# Sequence changes in a minibinder against an NlpE-like protein

The target is an NlpE-like protein from Mucilaginibacter.

Target sequence: MKSKIFIVLLIALSLGCTKKHSEVIDCPAQPCTMEFRSITVQFKDKSGGVLEVKNYSAINKRTKESMVPANQKGINEAGFYTIVDDGLLRKLSSEGDEITVSATHPSTGQTKVTNYKISGGCNCHVNRVSGPEVVTFN

Starting binder sequence: SPELEKKLIKILIKNIFIRKKLIKISEYAEKIYDYLGARDPNKRQEYYKMYKKVDNIIDKIFDILDKINIIILIIVL

All structures and binding changes described here are computational predictions, not laboratory measurements.

1. Ile23Val, in the binder's first helix, seems not to matter for predicted binding. Isoleucine rests against target Cys17 and Thr18, whereas the shorter valine reaches only Thr18, so the contact with Cys17 appears dispensable here. The starting design remains the incumbent, the best design so far.

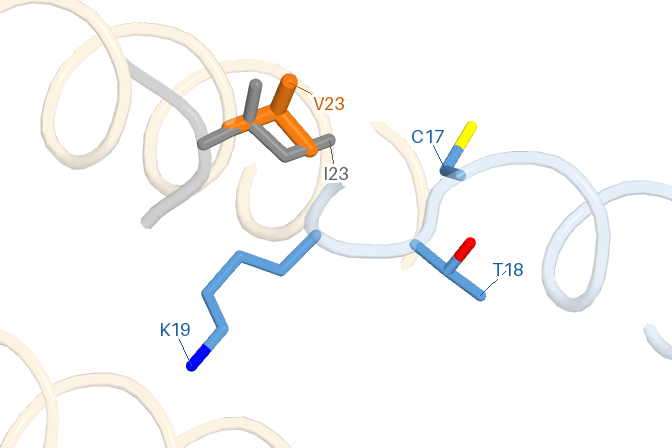
Binder Ile23Val beside target Cys17, Thr18 and Lys19, with the old side chain gray, the new one orange and target residues blue. In every panel, a dashed line is a polar contact in that particular model; the text goes by what most predictions agree on, which may be fewer bonds.

2. Arg44Leu with Tyr48Gln, both in the second helix, versus the incumbent: the predicted advantage goes to the incumbent. Binder Arg44 hydrogen-bonds to the backbone of target Asn123 and Cys124, and binder Tyr48 lies across target Val24, Ile25 and Asp26. The mutant cannot be placed reliably. Leucine's side chain forms no hydrogen bonds and glutamine has no ring, so either loss could be responsible.

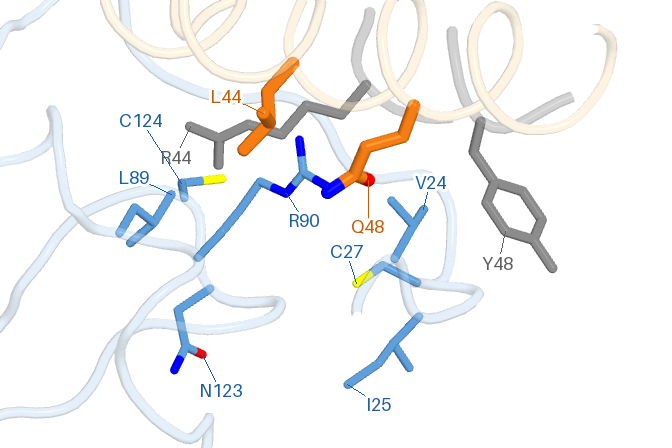
Binder Arg44Leu and Tyr48Gln, with target residues including Val24, Ile25, Asn123 and Cys124.

3. After Glu5Asp and Val54Ile, the binder is predicted to bind more tightly. Near the start of the first helix, the shorter aspartate keeps glutamate's packing against target Ser3 and Ile7 and adds a hydrogen bond to Ser3. Binder position 54, in the second helix, has no consistent target contact in either form, and binder Arg44 loses its bond to target Asn123. The new hydrogen bond is a plausible cause, though the changes are not separated. Both are carried forward.

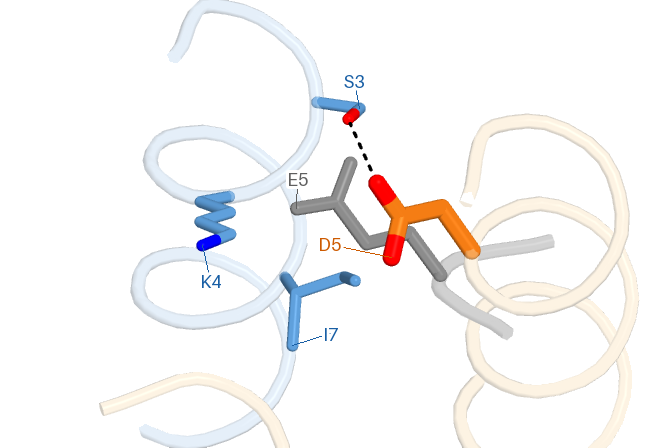
Binder Glu5Asp beside target Ser3, Lys4 and Ile7.

4. Judged against the incumbent, Asn69Trp with Ile72Met confers greatly diminished predicted binding, and both are dropped. Late in the binder's second helix, Asn69 hydrogen-bonds to target Ser14, while Ile72 only grazes target Ile7 and Ile11. No dependable bound arrangement emerges for the mutant. A bulky indole may fit poorly at this small polar site, but methionine could also contribute.

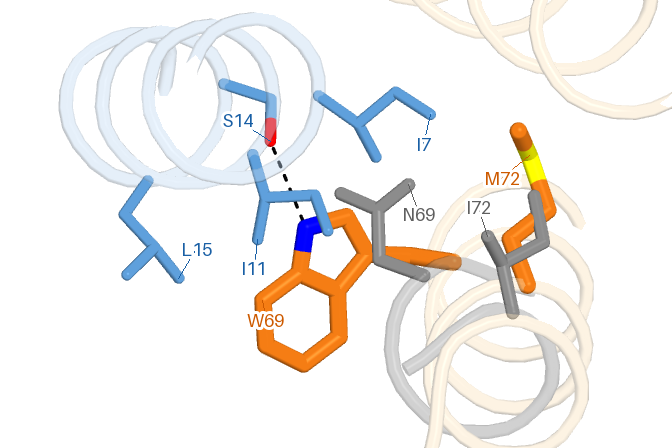
Binder Asn69Trp and Ile72Met, with target Ile7, Ile11, Ser14 and Leu15.

5. Ala38Phe and Phe62Met together make the binder's modelled binding worse, so the incumbent stands. At the end of the first helix, alanine sits against target Phe36 and Asp86; phenylalanine merely brushes target Gly87, and binder Arg39 also loses Phe36. Binder position 62, in the second helix, goes from faint contact with target Cys17, Thr18 and Lys19 to faint contact with Cys17 alone. The alanine's site may lack room for a ring, although that change is not isolated.

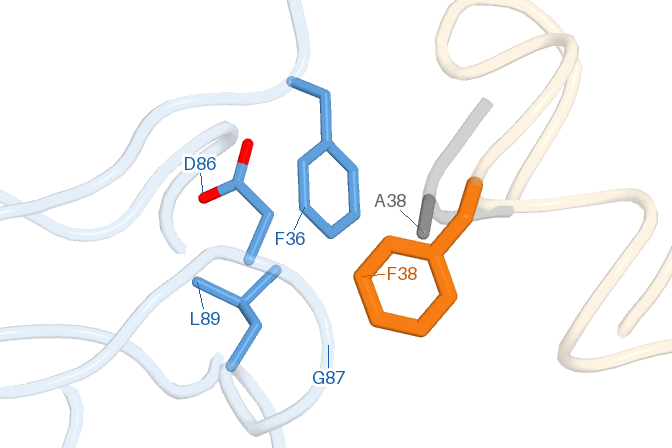
Binder Ala38Phe, with target Phe36, Asp86, Gly87 and Leu89.

6. Asp40Phe with Leu73Ile seems to hurt predicted binding and is not kept. In the binder's loop, Asp40 lightly touches target Met34, whereas phenylalanine finds no lasting partner. Either residue at binder position 73, in the second helix, packs against target Ile11. Elsewhere, binder Ala38 and Pro41 lose target Asp86 and Met34, respectively, while contacts form with target Leu10, Ser22 and Asn123. These mixed shifts do not clearly explain the result.

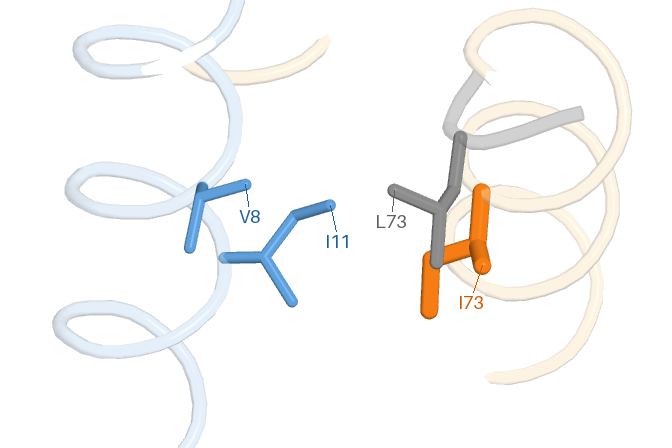
Binder Leu73Ile beside target Val8 and Ile11.

7. Ile9Val versus the incumbent is a tie in predicted binding. Both side chains meet target Phe6, Ile7 and Leu10 from the first helix, suggesting that a smaller branched hydrocarbon covers this hydrophobic patch adequately. The incumbent keeps isoleucine.

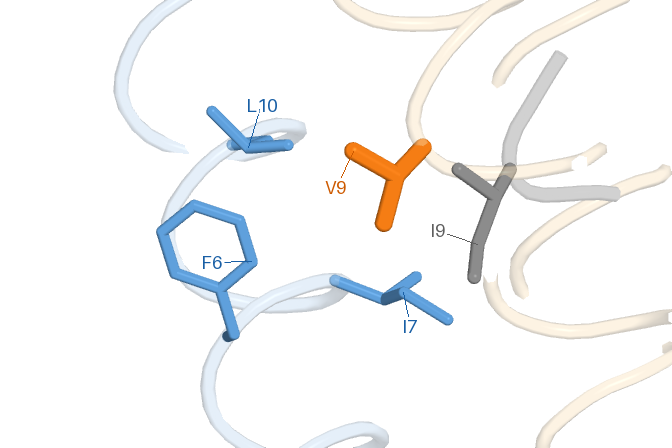
Binder Ile9Val beside target Phe6, Ile7 and Leu10.

8. After Ile23Arg and Glu30Asp, both in the first helix, the binder is expected to bind far more loosely. In the incumbent, Ile23 contacts target Cys17 and Thr18, and Glu30 forms salt bridges with target Arg90 and Lys91. The mutant's placement is uncertain. Arginine may bring unfavorable positive charge near target Lys19, or aspartate may be too short to reach its partners. Neither change is retained.

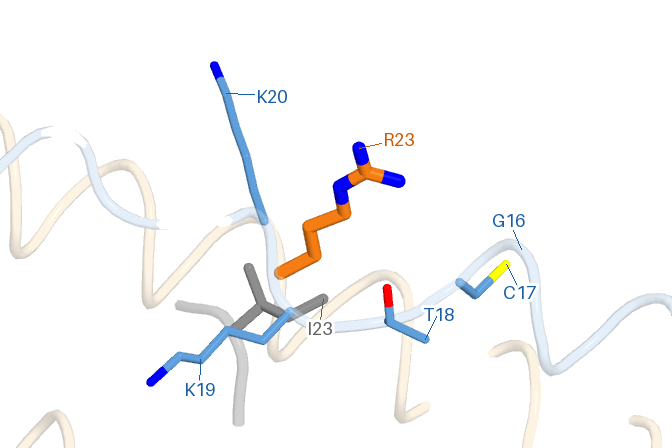
Binder Ile23Arg, with target Gly16 through Lys20.

9. Judged against the incumbent, Asn15Asp confers essentially no change in computed binding. Either side chain only skims target Ser14 from the first helix, which may be why the added charge matters little. The incumbent is unchanged.

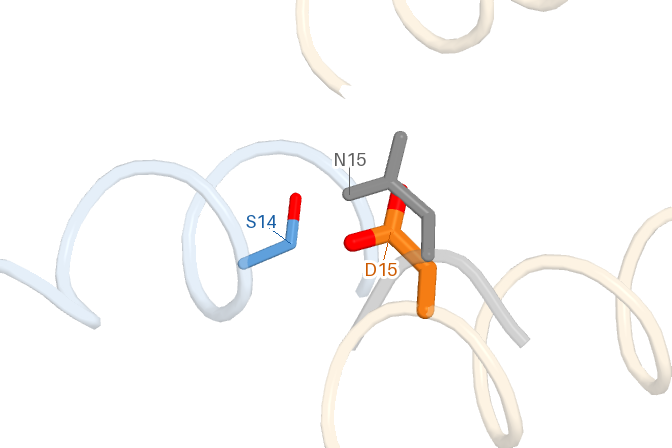
Binder Asn15Asp beside target Ser14.

10. Pro41Ser and Arg44Lys are predicted to make the binder bind much worse, and both are discarded. Binder Pro41, in the loop, rests on target Cys32 and Met34, and binder Arg44 hydrogen-bonds to the backbone of target Cys124. The mutant adopts no trustworthy position on the target. Serine may loosen the loop, and lysine keeps the charge but lacks arginine's broad hydrogen-bonding group; their effects cannot be told apart.

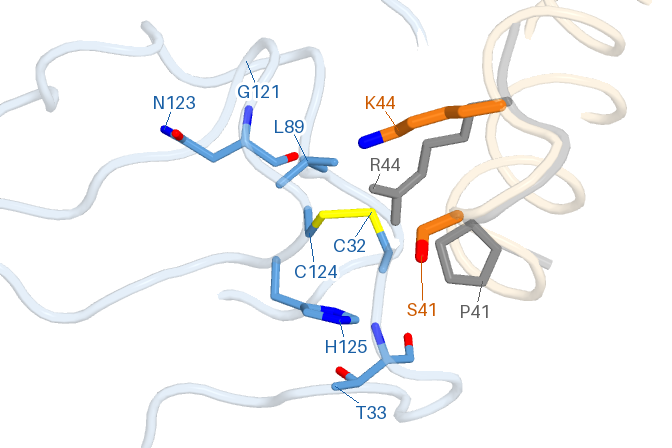
Binder Pro41Ser and Arg44Lys laid onto the incumbent's pose, with target residues including Cys32, Asn123 and Cys124.

11. Lys67Ile with Asn69Asp, both in the second helix, seems to make no difference to predicted binding. Binder position 67 has no sustained target contact before or after. Binder Asp69 preserves the hydrogen bond to target Ser14 and adds packing against target Leu15, while binder Arg19 gains hydrogen bonds to Ser14. The extra contacts bring no evident net benefit, and the incumbent stays.

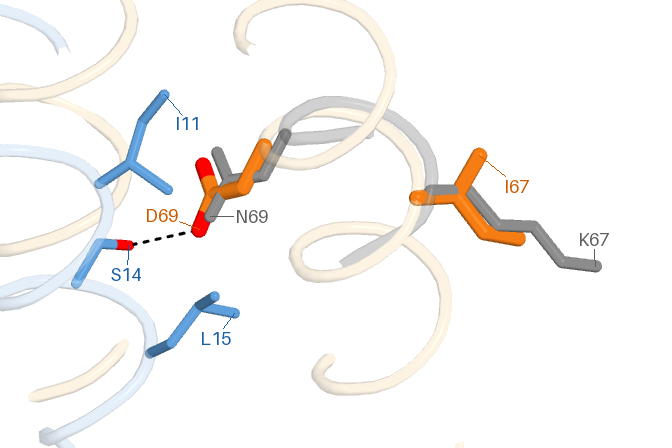
Binder Lys67Ile and Asn69Asp, with target Ile11, Ser14 and Leu15.

12. Asn56Asp with Asn69Asp versus the incumbent: the predicted advantage goes to the mutant, which becomes the incumbent. Binder Asp69 and Arg19 gain the same contacts as in mutant 11. Binder Tyr33 also gains target Val24, while binder Glu30 loses its salt bridge to target Lys91. Binder position 56, in the second helix, makes no regular target contact either way. Because Asn69Asp also appears in a tie, Asn56Asp may help indirectly, or Lys67Ile may have masked a benefit.

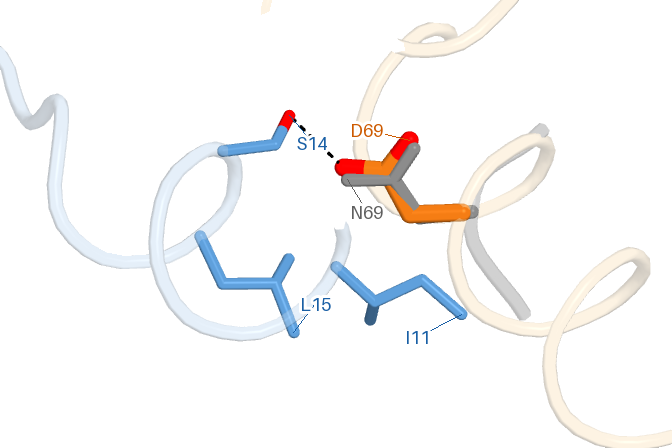
Binder Asn69Asp beside target Ile11, Ser14 and Leu15.

13. After Asp34Lys and Tyr48Gln, the binder is predicted to bind much more loosely. In the first helix, Asp34 forms a salt bridge with target Arg90, whereas lysine holds no persistent contact. Binder Gln48 keeps target Val24, meets Arg90 and bonds to the Ile25 backbone, but gives up Asp26. Binder Glu30 loses its own bridge to Arg90, both it and Tyr33 leave Val24, and binder Arg44 lies close to the like-charged Arg90. Charge reversal plausibly disrupts this region, but Tyr48Gln, shared with mutant 2, may also be costly. Neither is kept.

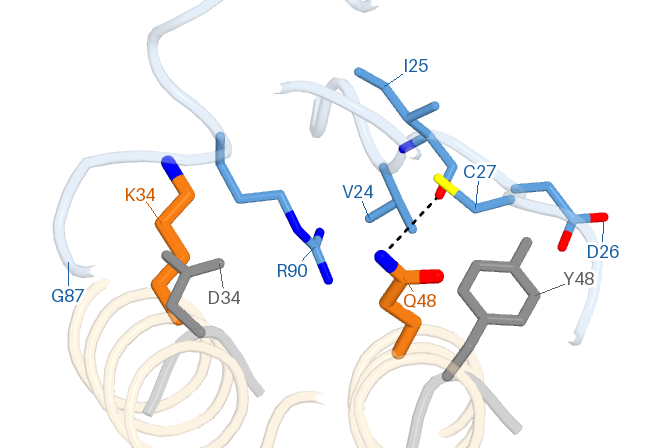
Binder Asp34Lys and Tyr48Gln, with target residues including Val24, Ile25, Asp26 and Arg90.

14. Judged against the incumbent, Arg19Tyr confers diminished predicted binding. Tyrosine still lies against target Ser14 and Cys17 from the first helix, but lacks arginine's hydrogen bonds to the Ser14 side chain and backbone. Binder Asp69 and Ile72 also lose target Leu15 and Ile11, respectively. Arginine, which is retained, may help hold both binder helices against this target helix.

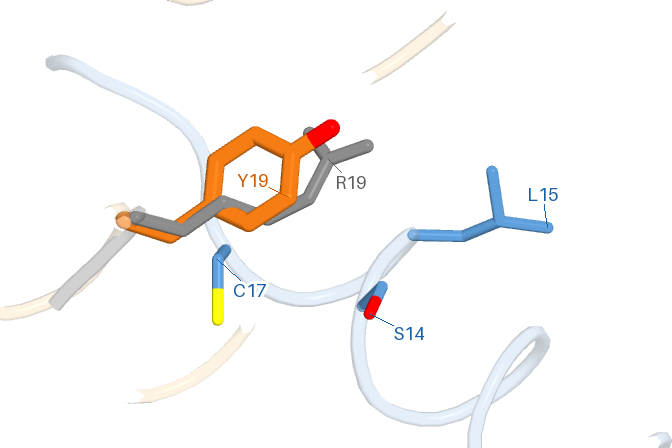
Binder Arg19Tyr beside target Ser14, Leu15 and Cys17.

15. Gly37Met is predicted to make the binder bind better and is carried forward. Glycine, late in the first helix, has no stable target contact, and methionine only just reaches target Leu89. Binder Arg44 gains packing against target Cys27 and a bond to the Cys122 backbone, while binder Asp5, Glu30 and Ala38 lose target Lys4, Val24 and Asp86, respectively. So light a direct contact explains little; replacing flexible glycine may instead steady the helix.

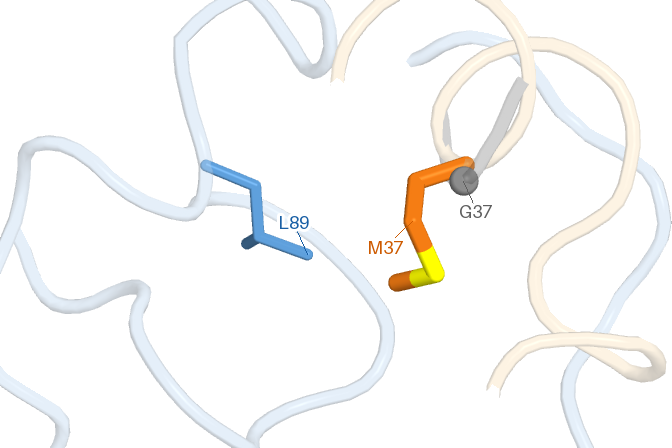
Binder Gly37Met beside target Leu89.

16. Tyr33Arg seems to hurt predicted binding severely and is rejected. From the first helix, tyrosine lies against target Val24 and Arg90, whereas arginine scarcely reaches Arg90. Binder Glu30 and Asp34 lose their salt bridges to Arg90, and binder Asp40 loses target Met34. New packing of binder Met37 on target Arg90 and binder Ala38 on target Asp86 does not compensate. Losing the ring and adding positive charge probably both unsettle the site.

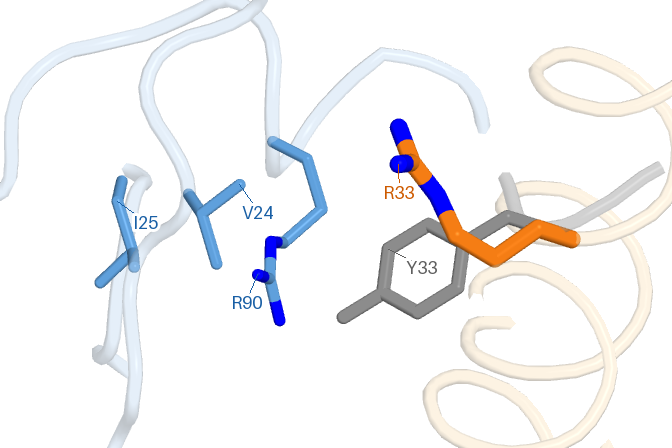
Binder Tyr33Arg, with target Val24, Ile25 and Arg90.

The best design overall is mutant 15, which carries Glu5Asp, Gly37Met, Val54Ile, Asn56Asp and Asn69Asp. Its interface is modelled with confidence, and it is predicted to bind far better than the starting design.

Final binder sequence: SPELDKKLIKILIKNIFIRKKLIKISEYAEKIYDYLMARDPNKRQEYYKMYKKIDDIIDKIFDILDKIDIIILIIVL

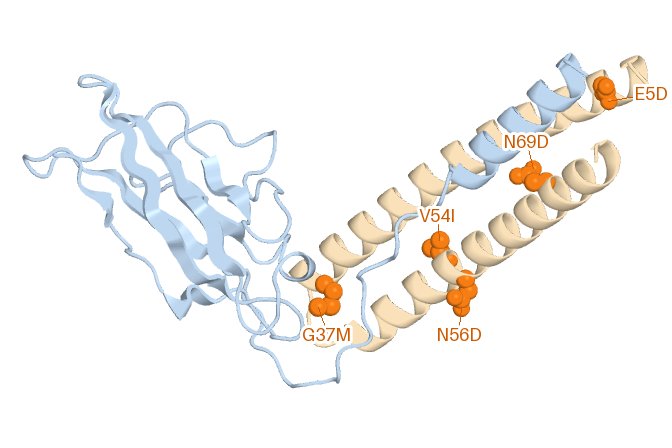
The final complex, with the target pale blue, the binder pale orange and side chains that differ from the start as orange spheres.

Along the target's N-terminal helix, the predictions favor hydrophobic binder residues at 9, 12, 72, 73 and 76, covering target Phe6, Ile7, Leu10 and Ile11. Valine is tolerated at binder positions 9 and 23. Polar contacts flank this patch: binder Asp5 bonds to target Ser3, and binder Arg19 and Asp69 bond to target Ser14. Of these polar residues, only Arg19 is tested alone.

Around target Arg90 and Val24, the predictions favor acidic binder residues at 30 and 34 and tyrosine at 33 and probably 48, with methionine preferred over glycine at 37. The best design also keeps a small Ala38 against target Phe36, Pro41 against target Cys32, and Arg44 bonded to the backbone of target Cys122 and Asn123, although these are tested only in paired changes. Binder Asp55 and Asp59 form salt bridges with target Lys19 and are never varied.

The predictions disfavor new positive charge near target Arg90 and loss of the hydrogen bonds from binder Arg19. Less certainly, since each comes with a second change, they also argue against arginine at binder position 23 and large aromatic side chains at 38, 40 and 69.